Side-chain substitutions in a minibinder against a KN17 SH3-like domain

The target is a KN17 SH3-like C-terminal domain-containing protein from flowering plants (Mesangiospermae), and the sequence used may be just one domain of it. Its binding site spans strands, loops and a short helical stretch, mixing nonpolar side chains with acidic and basic ones.

Target sequence: MEEEEKAKERSNRKDHWLCPGIVVKVMSKSLAEKGHHYYKHKGLVKRVIDRYVGEIEMLESNHVVRVDQDELETVVPRIGGLVRIVNGAYRGSNARLLSVDTEKFSAKLRVEKGLYDGRVLEAVEYEDICKIAD

Starting binder, 88 residues: MTIEEVRRRLSDAMQAHHRVRARMLMRLLERLEAAGDPKFDPYIAIIRAELEALRKDLQQDFREDDEEDVRRLRAAGASDEAVAAALQ

Co-folded model of the target and the binder:
Amino acid sequence: MEEEEKAKERSNRKDHWLCPGIVVKVMSKSLAEKGHHYYKHKGLVKRVIDRYVGEIEMLESNHVVRVDQDELETVVPRIGGLVRIVNGAYRGSNARLLSVDTEKFSAKLRVEKGLYDGRVLEAVEYEDICKIAD
Amino acid sequence: MTIEEVRRRLSDAMQAHHRVRARMLMRLLERLEAAGDPKFDPYIAIIRAELEALRKDLQQDFREDDEEDVRRLRAAGASDEAVAAALQ
């Protein structure tokens, strides 16, 4: 696929998934501030700008950076942790992580509260769930 | 599937977000293993190595979460036994 075609695909943007209160991993290798590179470092989404840009407070440094969701990755918490479902039919629900399948990069969840309260989801992909900060 | 197509799909996966990359690589791996053609063996090795690297990243994230929880529980006064039980 040509780079121009990939850029056009990004302008037809995927569903936005960022929300305040989730923990994300920064995947931009080019993002730098005062000599710092944030690649693979985790941060808290403080707020979302224009649906697609997260204002991220980095957990270790407390630096605040603005990163497009295309340069962010979800973080899966430990078993028993709380997640936000950010894609799919249950998007917008919170859930508790019951187990993980690291070979298939998927998780078993129990939805908490809301319309689907108590529903067990057997194999939700890691990219569709994101750790909620404590 | 041709070698050129395999290289293209691998390149696309490596450009994707890391967790989407896992899904794309697993699907490609399944197709190449089903084909059973030795010409794909070098690509199968590359894909398996990247999947293992992605699994190691996930395991590190779990360890970091556990370490954060331990610090939080101990700051709240939990005993070593209570910490171990909570991480079960």

Every structure and outcome here comes from computation, and none from measurement.

At the start, a loop and helix 2 of the binder meet target Glu73, Tyr126 and Glu127, while helix 3 runs from target Phe105 past Val76 to Lys131. Each mutant is made from the best binder so far, called the baseline, and compared with it.

The first mutant combines A22L in helix 2 with R55L and D57Q in helix 3. Binder Ala22 and Arg55 lie against target Phe105, Arg55 also bonds to target Thr102 and Glu103, and binder Asp57 pairs with target Lys40. The mutant scores far below the baseline and is dropped. No reliable complex is predicted, so lost polar bonds and crowding at position 22 are only possible explanations.

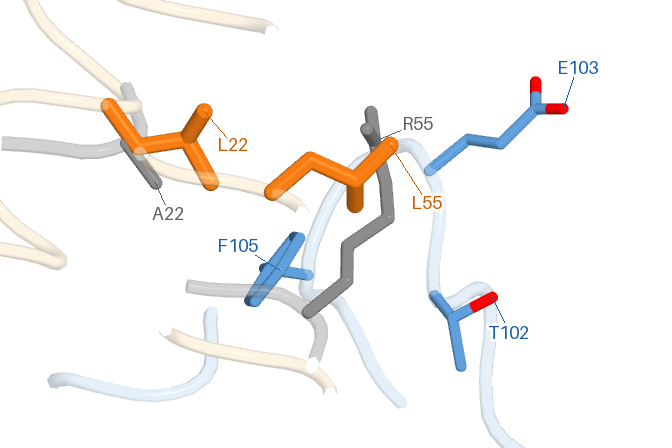
R55L and A22L near target Thr102, Glu103 and Phe105, with old side chains gray, new ones orange and target residues blue. Throughout, dashed lines are the polar contacts of just the one model drawn; some don't hold up in repeat predictions, and the text doesn't count them.

F62M changes a helix 3 residue resting on target Val76 and Val100, and A86R a helix 4 residue grazing target Arg78. Together they are predicted to improve binding, and both enter the baseline. The binder shifts, with Met62 retaining both valines and Arg86 making a backbone hydrogen bond to target Arg78 despite their like charges. The flexible methionine, the added bond or both may be responsible.

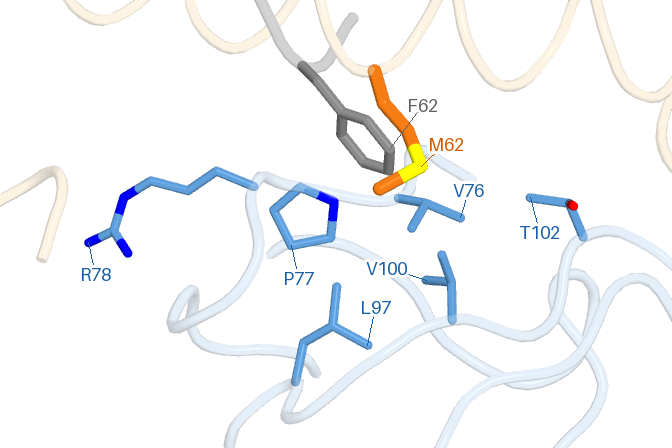
F62M among target Val76, Pro77, Leu97 and Val100.

M26G and L51A shorten two side chains that reach target Phe105 from helices 2 and 3. This pair is expected to hurt and is set aside. In a shifted pose, binder Ala51 still meets the ring, but Gly26 and Ala22 do not. Thinner nonpolar cover over the ring is a likely cause.

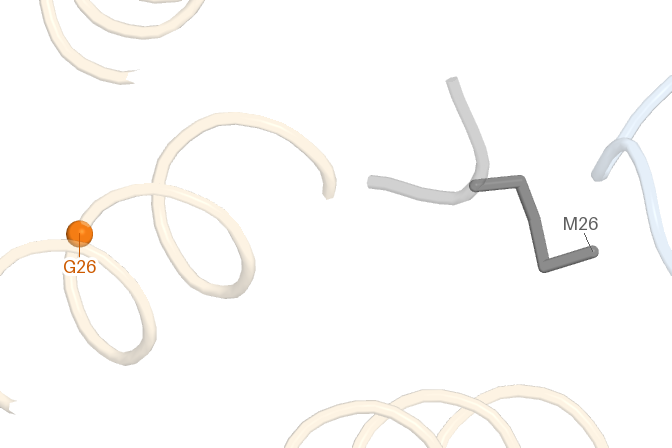
M26G, with the old binder laid onto the new pose and no target residue near enough to draw.

D61Q and D65L alter helix 3, where Asp61 forms a salt bridge with target Lys25, and Asp65 with target Lys42 and Lys131. The mutant is predicted to bind much more weakly and is discarded. The binder moves, placing Gln61 against target Val75 and Leu65 against target Val75, Pro77, Lys42 and Lys131. Packing apparently cannot replace charge pairing on this basic patch, though the two effects are not separated.

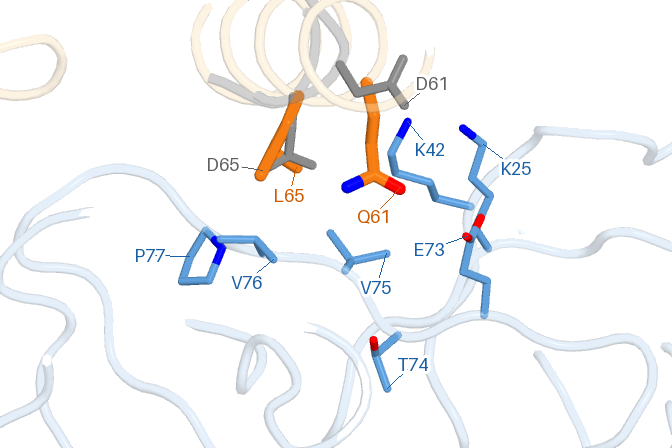
D65L and D61Q beside target Lys25, Lys42, Val75 and Pro77.

Farther along helix 3, D69Y replaces another salt-bridge partner of target Lys131. The calculation favors the substitution, and it is kept. Binder Tyr69 lies against target Arg78, and in the adjusted pose binder Met62 reaches target Pro77. An aromatic ring offers arginine a broad surface, which may be worth more than the lost bridge.

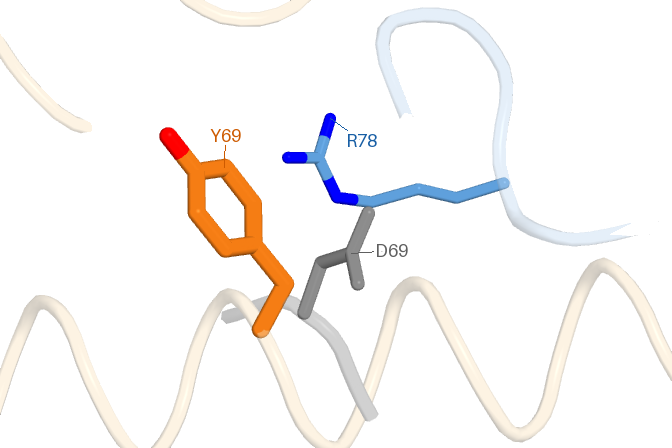
D69Y beside target Arg78, with the old binder laid onto the new pose.

E64M and D65G come next. Binder Glu64 pairs with target Lys42, while binder Asp65 now bonds to target Lys131 and the backbone of target Arg78. The combination is predicted to impair binding, so the baseline stands. Both new residues only brush those partners. The lost bonds probably matter, and glycine may also loosen the helix.

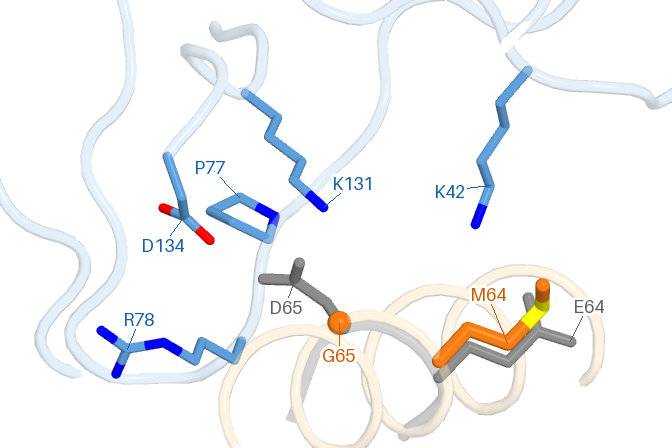
D65G and E64M near target Lys42, Arg78 and Lys131.

D61Q is now made alone, removing a charge that pairs with target Lys25 and Lys42. Predicted binding is about unchanged, and Asp61 stays. Binder Gln61 rests on target Val75 and hydrogen-bonds to the backbone of target Val76, perhaps in compensation. This points to D65L as the costly half of the earlier pair, although the baseline has since changed.

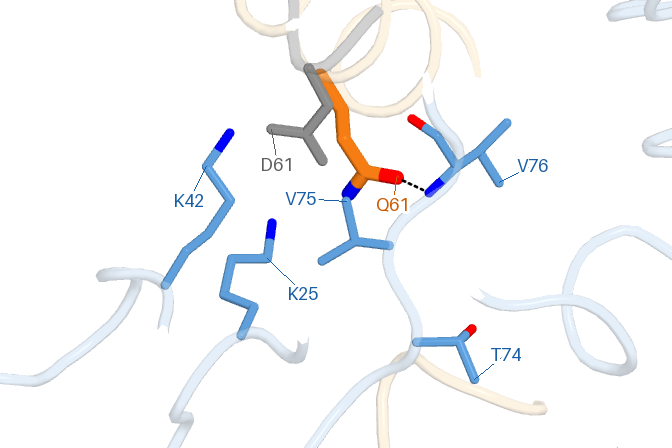
D61Q near target Lys25, Lys42, Val75 and Val76.

Another mutant joins R23G, M26L and L58V. Binder Arg23 bridges target Glu125 and Glu127, binder Met26 touches target Phe105, and binder Leu58 sits on target Val76 and Tyr126. It scores above the baseline, and all three substitutions carry forward. Gly23 has no lasting contact, Val58 keeps the leucine's partners, and Leu26 covers target Lys104 as well as Phe105. That wider packing may help, but no substitution can be credited alone.

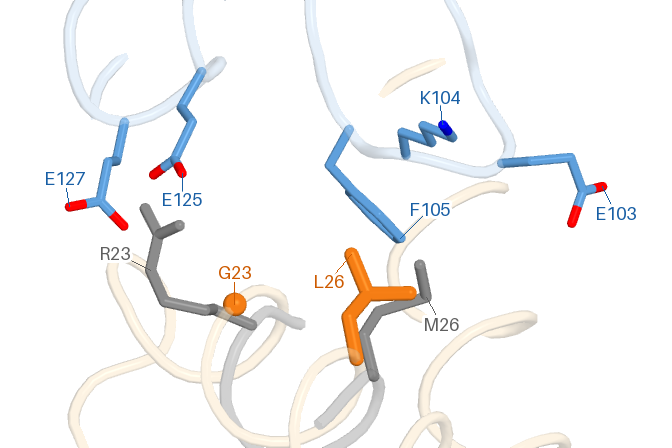
M26L and R23G with target Lys104, Phe105, Glu125 and Glu127.

L26Q, M62F and Y69V change three packing residues, which respectively meet target Lys104 and Phe105, the target patch of Val76, Pro77, Ile79 and Val100, and target Arg78. The set is strongly disfavored by the calculation and is not kept. Binder Gln26 leaves target Phe105, binder Phe62 misses target Ile79, and binder Val69 hardly reaches the arginine. The penalty plausibly reflects poorer packing in several places.

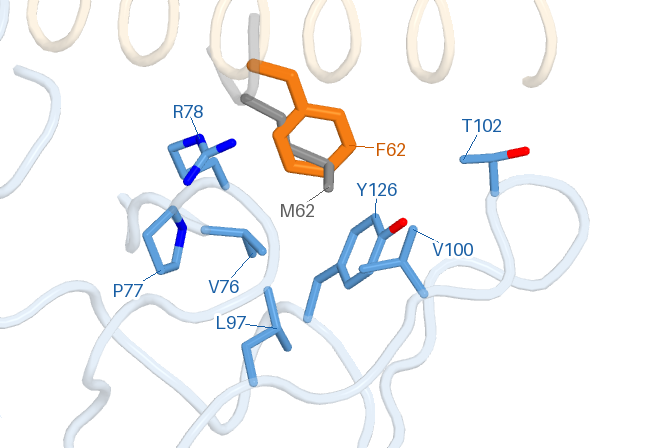
M62F among target Val76, Pro77, Val100 and Tyr126.

H18G and R19P lie where the binder's loop enters helix 2. His18 touches target Met27, while Arg19 contacts target Trp17 and bonds to the backbone of target Glu127. This mutant is predicted to bind more tightly and becomes the baseline. Binder Gly18 makes a backbone hydrogen bond to target Glu73, Pro19 fits against target Glu73, Tyr126 and Glu127, and binder His17 gains a bond to target Glu71. Glycine permits tight turns and proline suits the start of a helix, so the pair may seat this corner better.

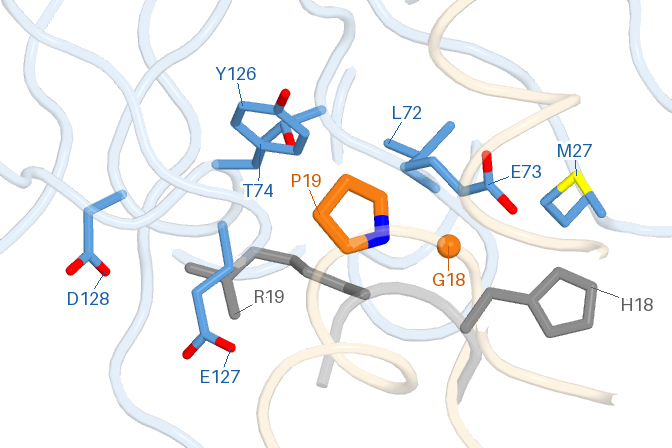
R19P and H18G near target Met27, Glu73, Tyr126 and Glu127.

V20D changes the adjacent binder residue, which lightly touches target Lys14 and Glu127. It is expected to hurt, and valine is retained. Binder Asp20 gains a backbone hydrogen bond to target Glu127 but brings two negative charges together, and the repulsion probably outweighs the bond.

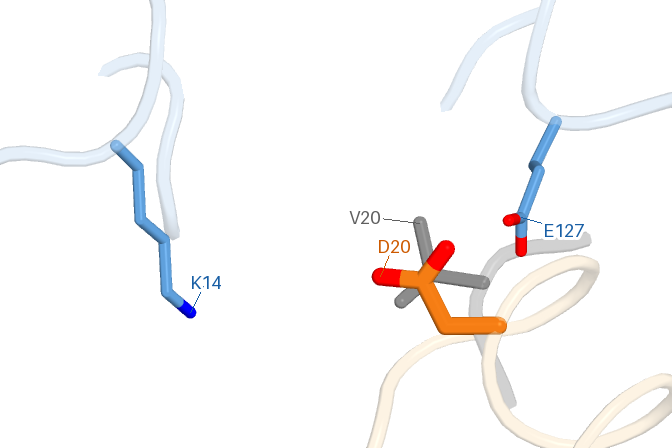
V20D beside target Lys14 and Glu127.

R55K, M62I and D65Y act along helix 3. The arginine bonds to the backbones of target Thr102 and Glu103, the methionine covers the patch around target Val76, and the aspartate holds target Arg78 and Lys131. Predicted binding is far weaker, and none is adopted. Binder Lys55 keeps a salt bridge to target Glu103 but loses the backbone bonds, Ile62 only skims its patch, and Tyr65 packs without the aspartate's polar bonds. Any of these losses could contribute.

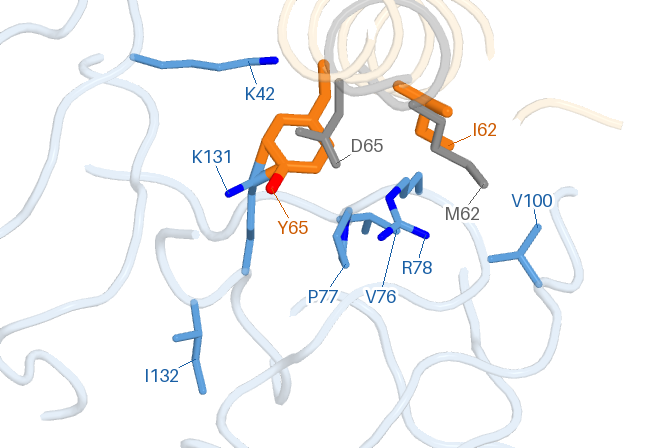
D65Y and M62I near target Val76, Arg78, Val100 and Lys131.

A22D and D61W replace an alanine on target Phe105 and an aspartate paired with target Lys25 and Lys42. The mutant scores far below the baseline and is dropped. Binder Asp22 sits near the like charge of target Glu127, and binder Trp61 leans on target Lys42 and Val75 without salt bridges. Both the misplaced charge and the added bulk are plausible causes.

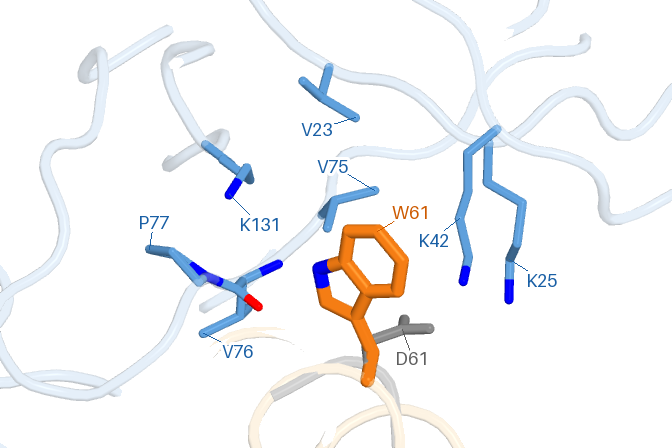
D61W among target Lys25, Lys42, Val75 and Lys131.

G23A, R27L and E64A alter a glycine grazing target Glu127, an arginine paired with target Glu125, and a glutamate paired with target Lys42. The result scores about level with the baseline, which stays. Both salt bridges vanish and the new residues make little contact. These bridges seem dispensable, suggesting that D65G caused most of the loss when paired with E64M.

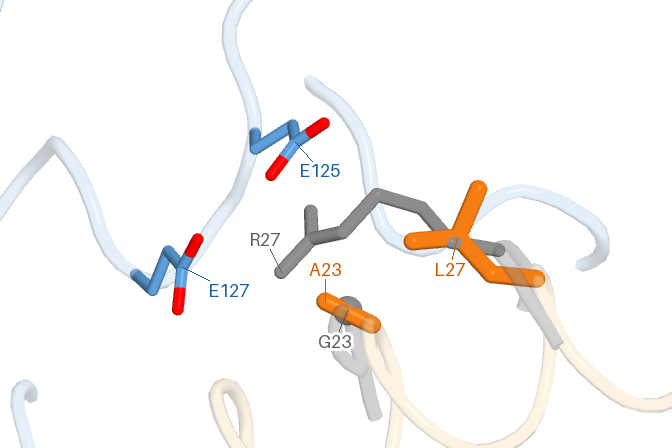
G23A and R27L near target Glu125 and Glu127.

V20L and D61S revisit the valine near target Lys14 and Glu127 and the aspartate bridging target Lys25 and Lys42. The calculation shows no clear preference, and neither is kept. Binder Leu20 remains at the fringe, while Ser61 hydrogen-bonds to target Lys42. As with glutamine, a neutral polar residue appears sufficient at position 61.

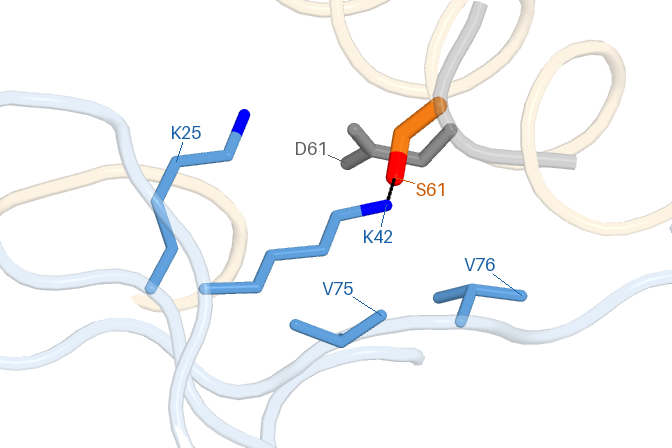
D61S near target Lys25, Lys42, Val75 and Val76.

R72K changes a helix 3 arginine that pairs with target Asp134 and lies near target Arg78. It is predicted to leave binding much the same, so the arginine remains. Binder Lys72 preserves the salt bridge, suggesting that either positive side chain serves.

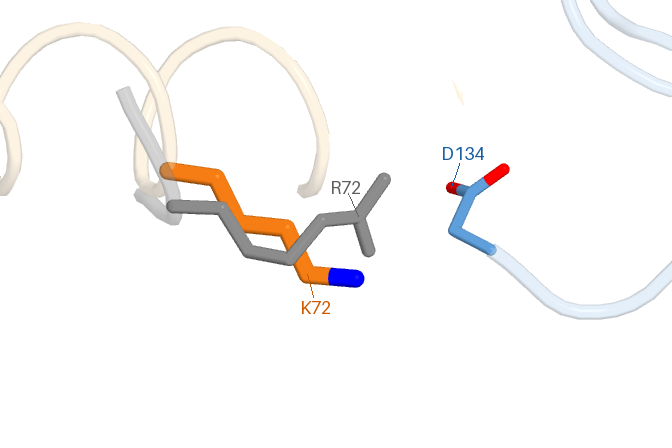
R72K beside target Asp134.

The best design carries H18G, R19P, R23G, M26L, L58V, F62M, D69Y and A86R. It scores far above the start, and its interface is predicted with confidence.

Final binder: MTIEEVRRRLSDAMQAHGPVRAGMLLRLLERLEAAGDPKFDPYIAIIRAELEALRKDVQQDMREDDEEYVRRLRAAGASDEAVAARLQ

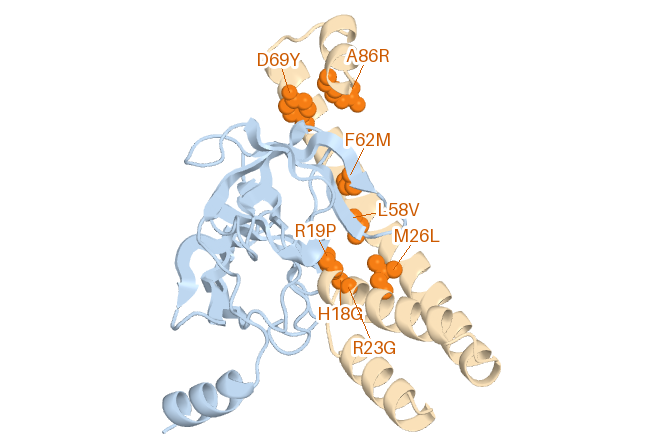
The final complex, with the target pale blue, the binder pale orange and side chains that differ from the start as orange spheres.

Against this target, the predictions favor nonpolar cover in two places. Binder Ala22, Leu26, Leu51 and Leu54 surround target Phe105, while binder Val58 and a flexible Met62 cover the region around target Val76. The apparent polar anchors are binder Arg55, bonded to target Thr102 and Glu103, and binder Asp65, bonded to target Arg78 and Lys131, though neither was changed alone. The predictions also favor glycine and proline at binder positions 18 and 19, beside target Glu73, and tyrosine at 69, against target Arg78.

Binder positions 23, 27 and 64 appear tolerant, 61 accepts aspartate, glutamine or serine, and 72 takes arginine or lysine. The designs disfavored by the calculation put an acid at 20 or 22 near target Glu127, thin the packing on target Phe105, exchange binder Met62 for phenylalanine or isoleucine, or give up the polar bonds of binder Arg55 or Asp65.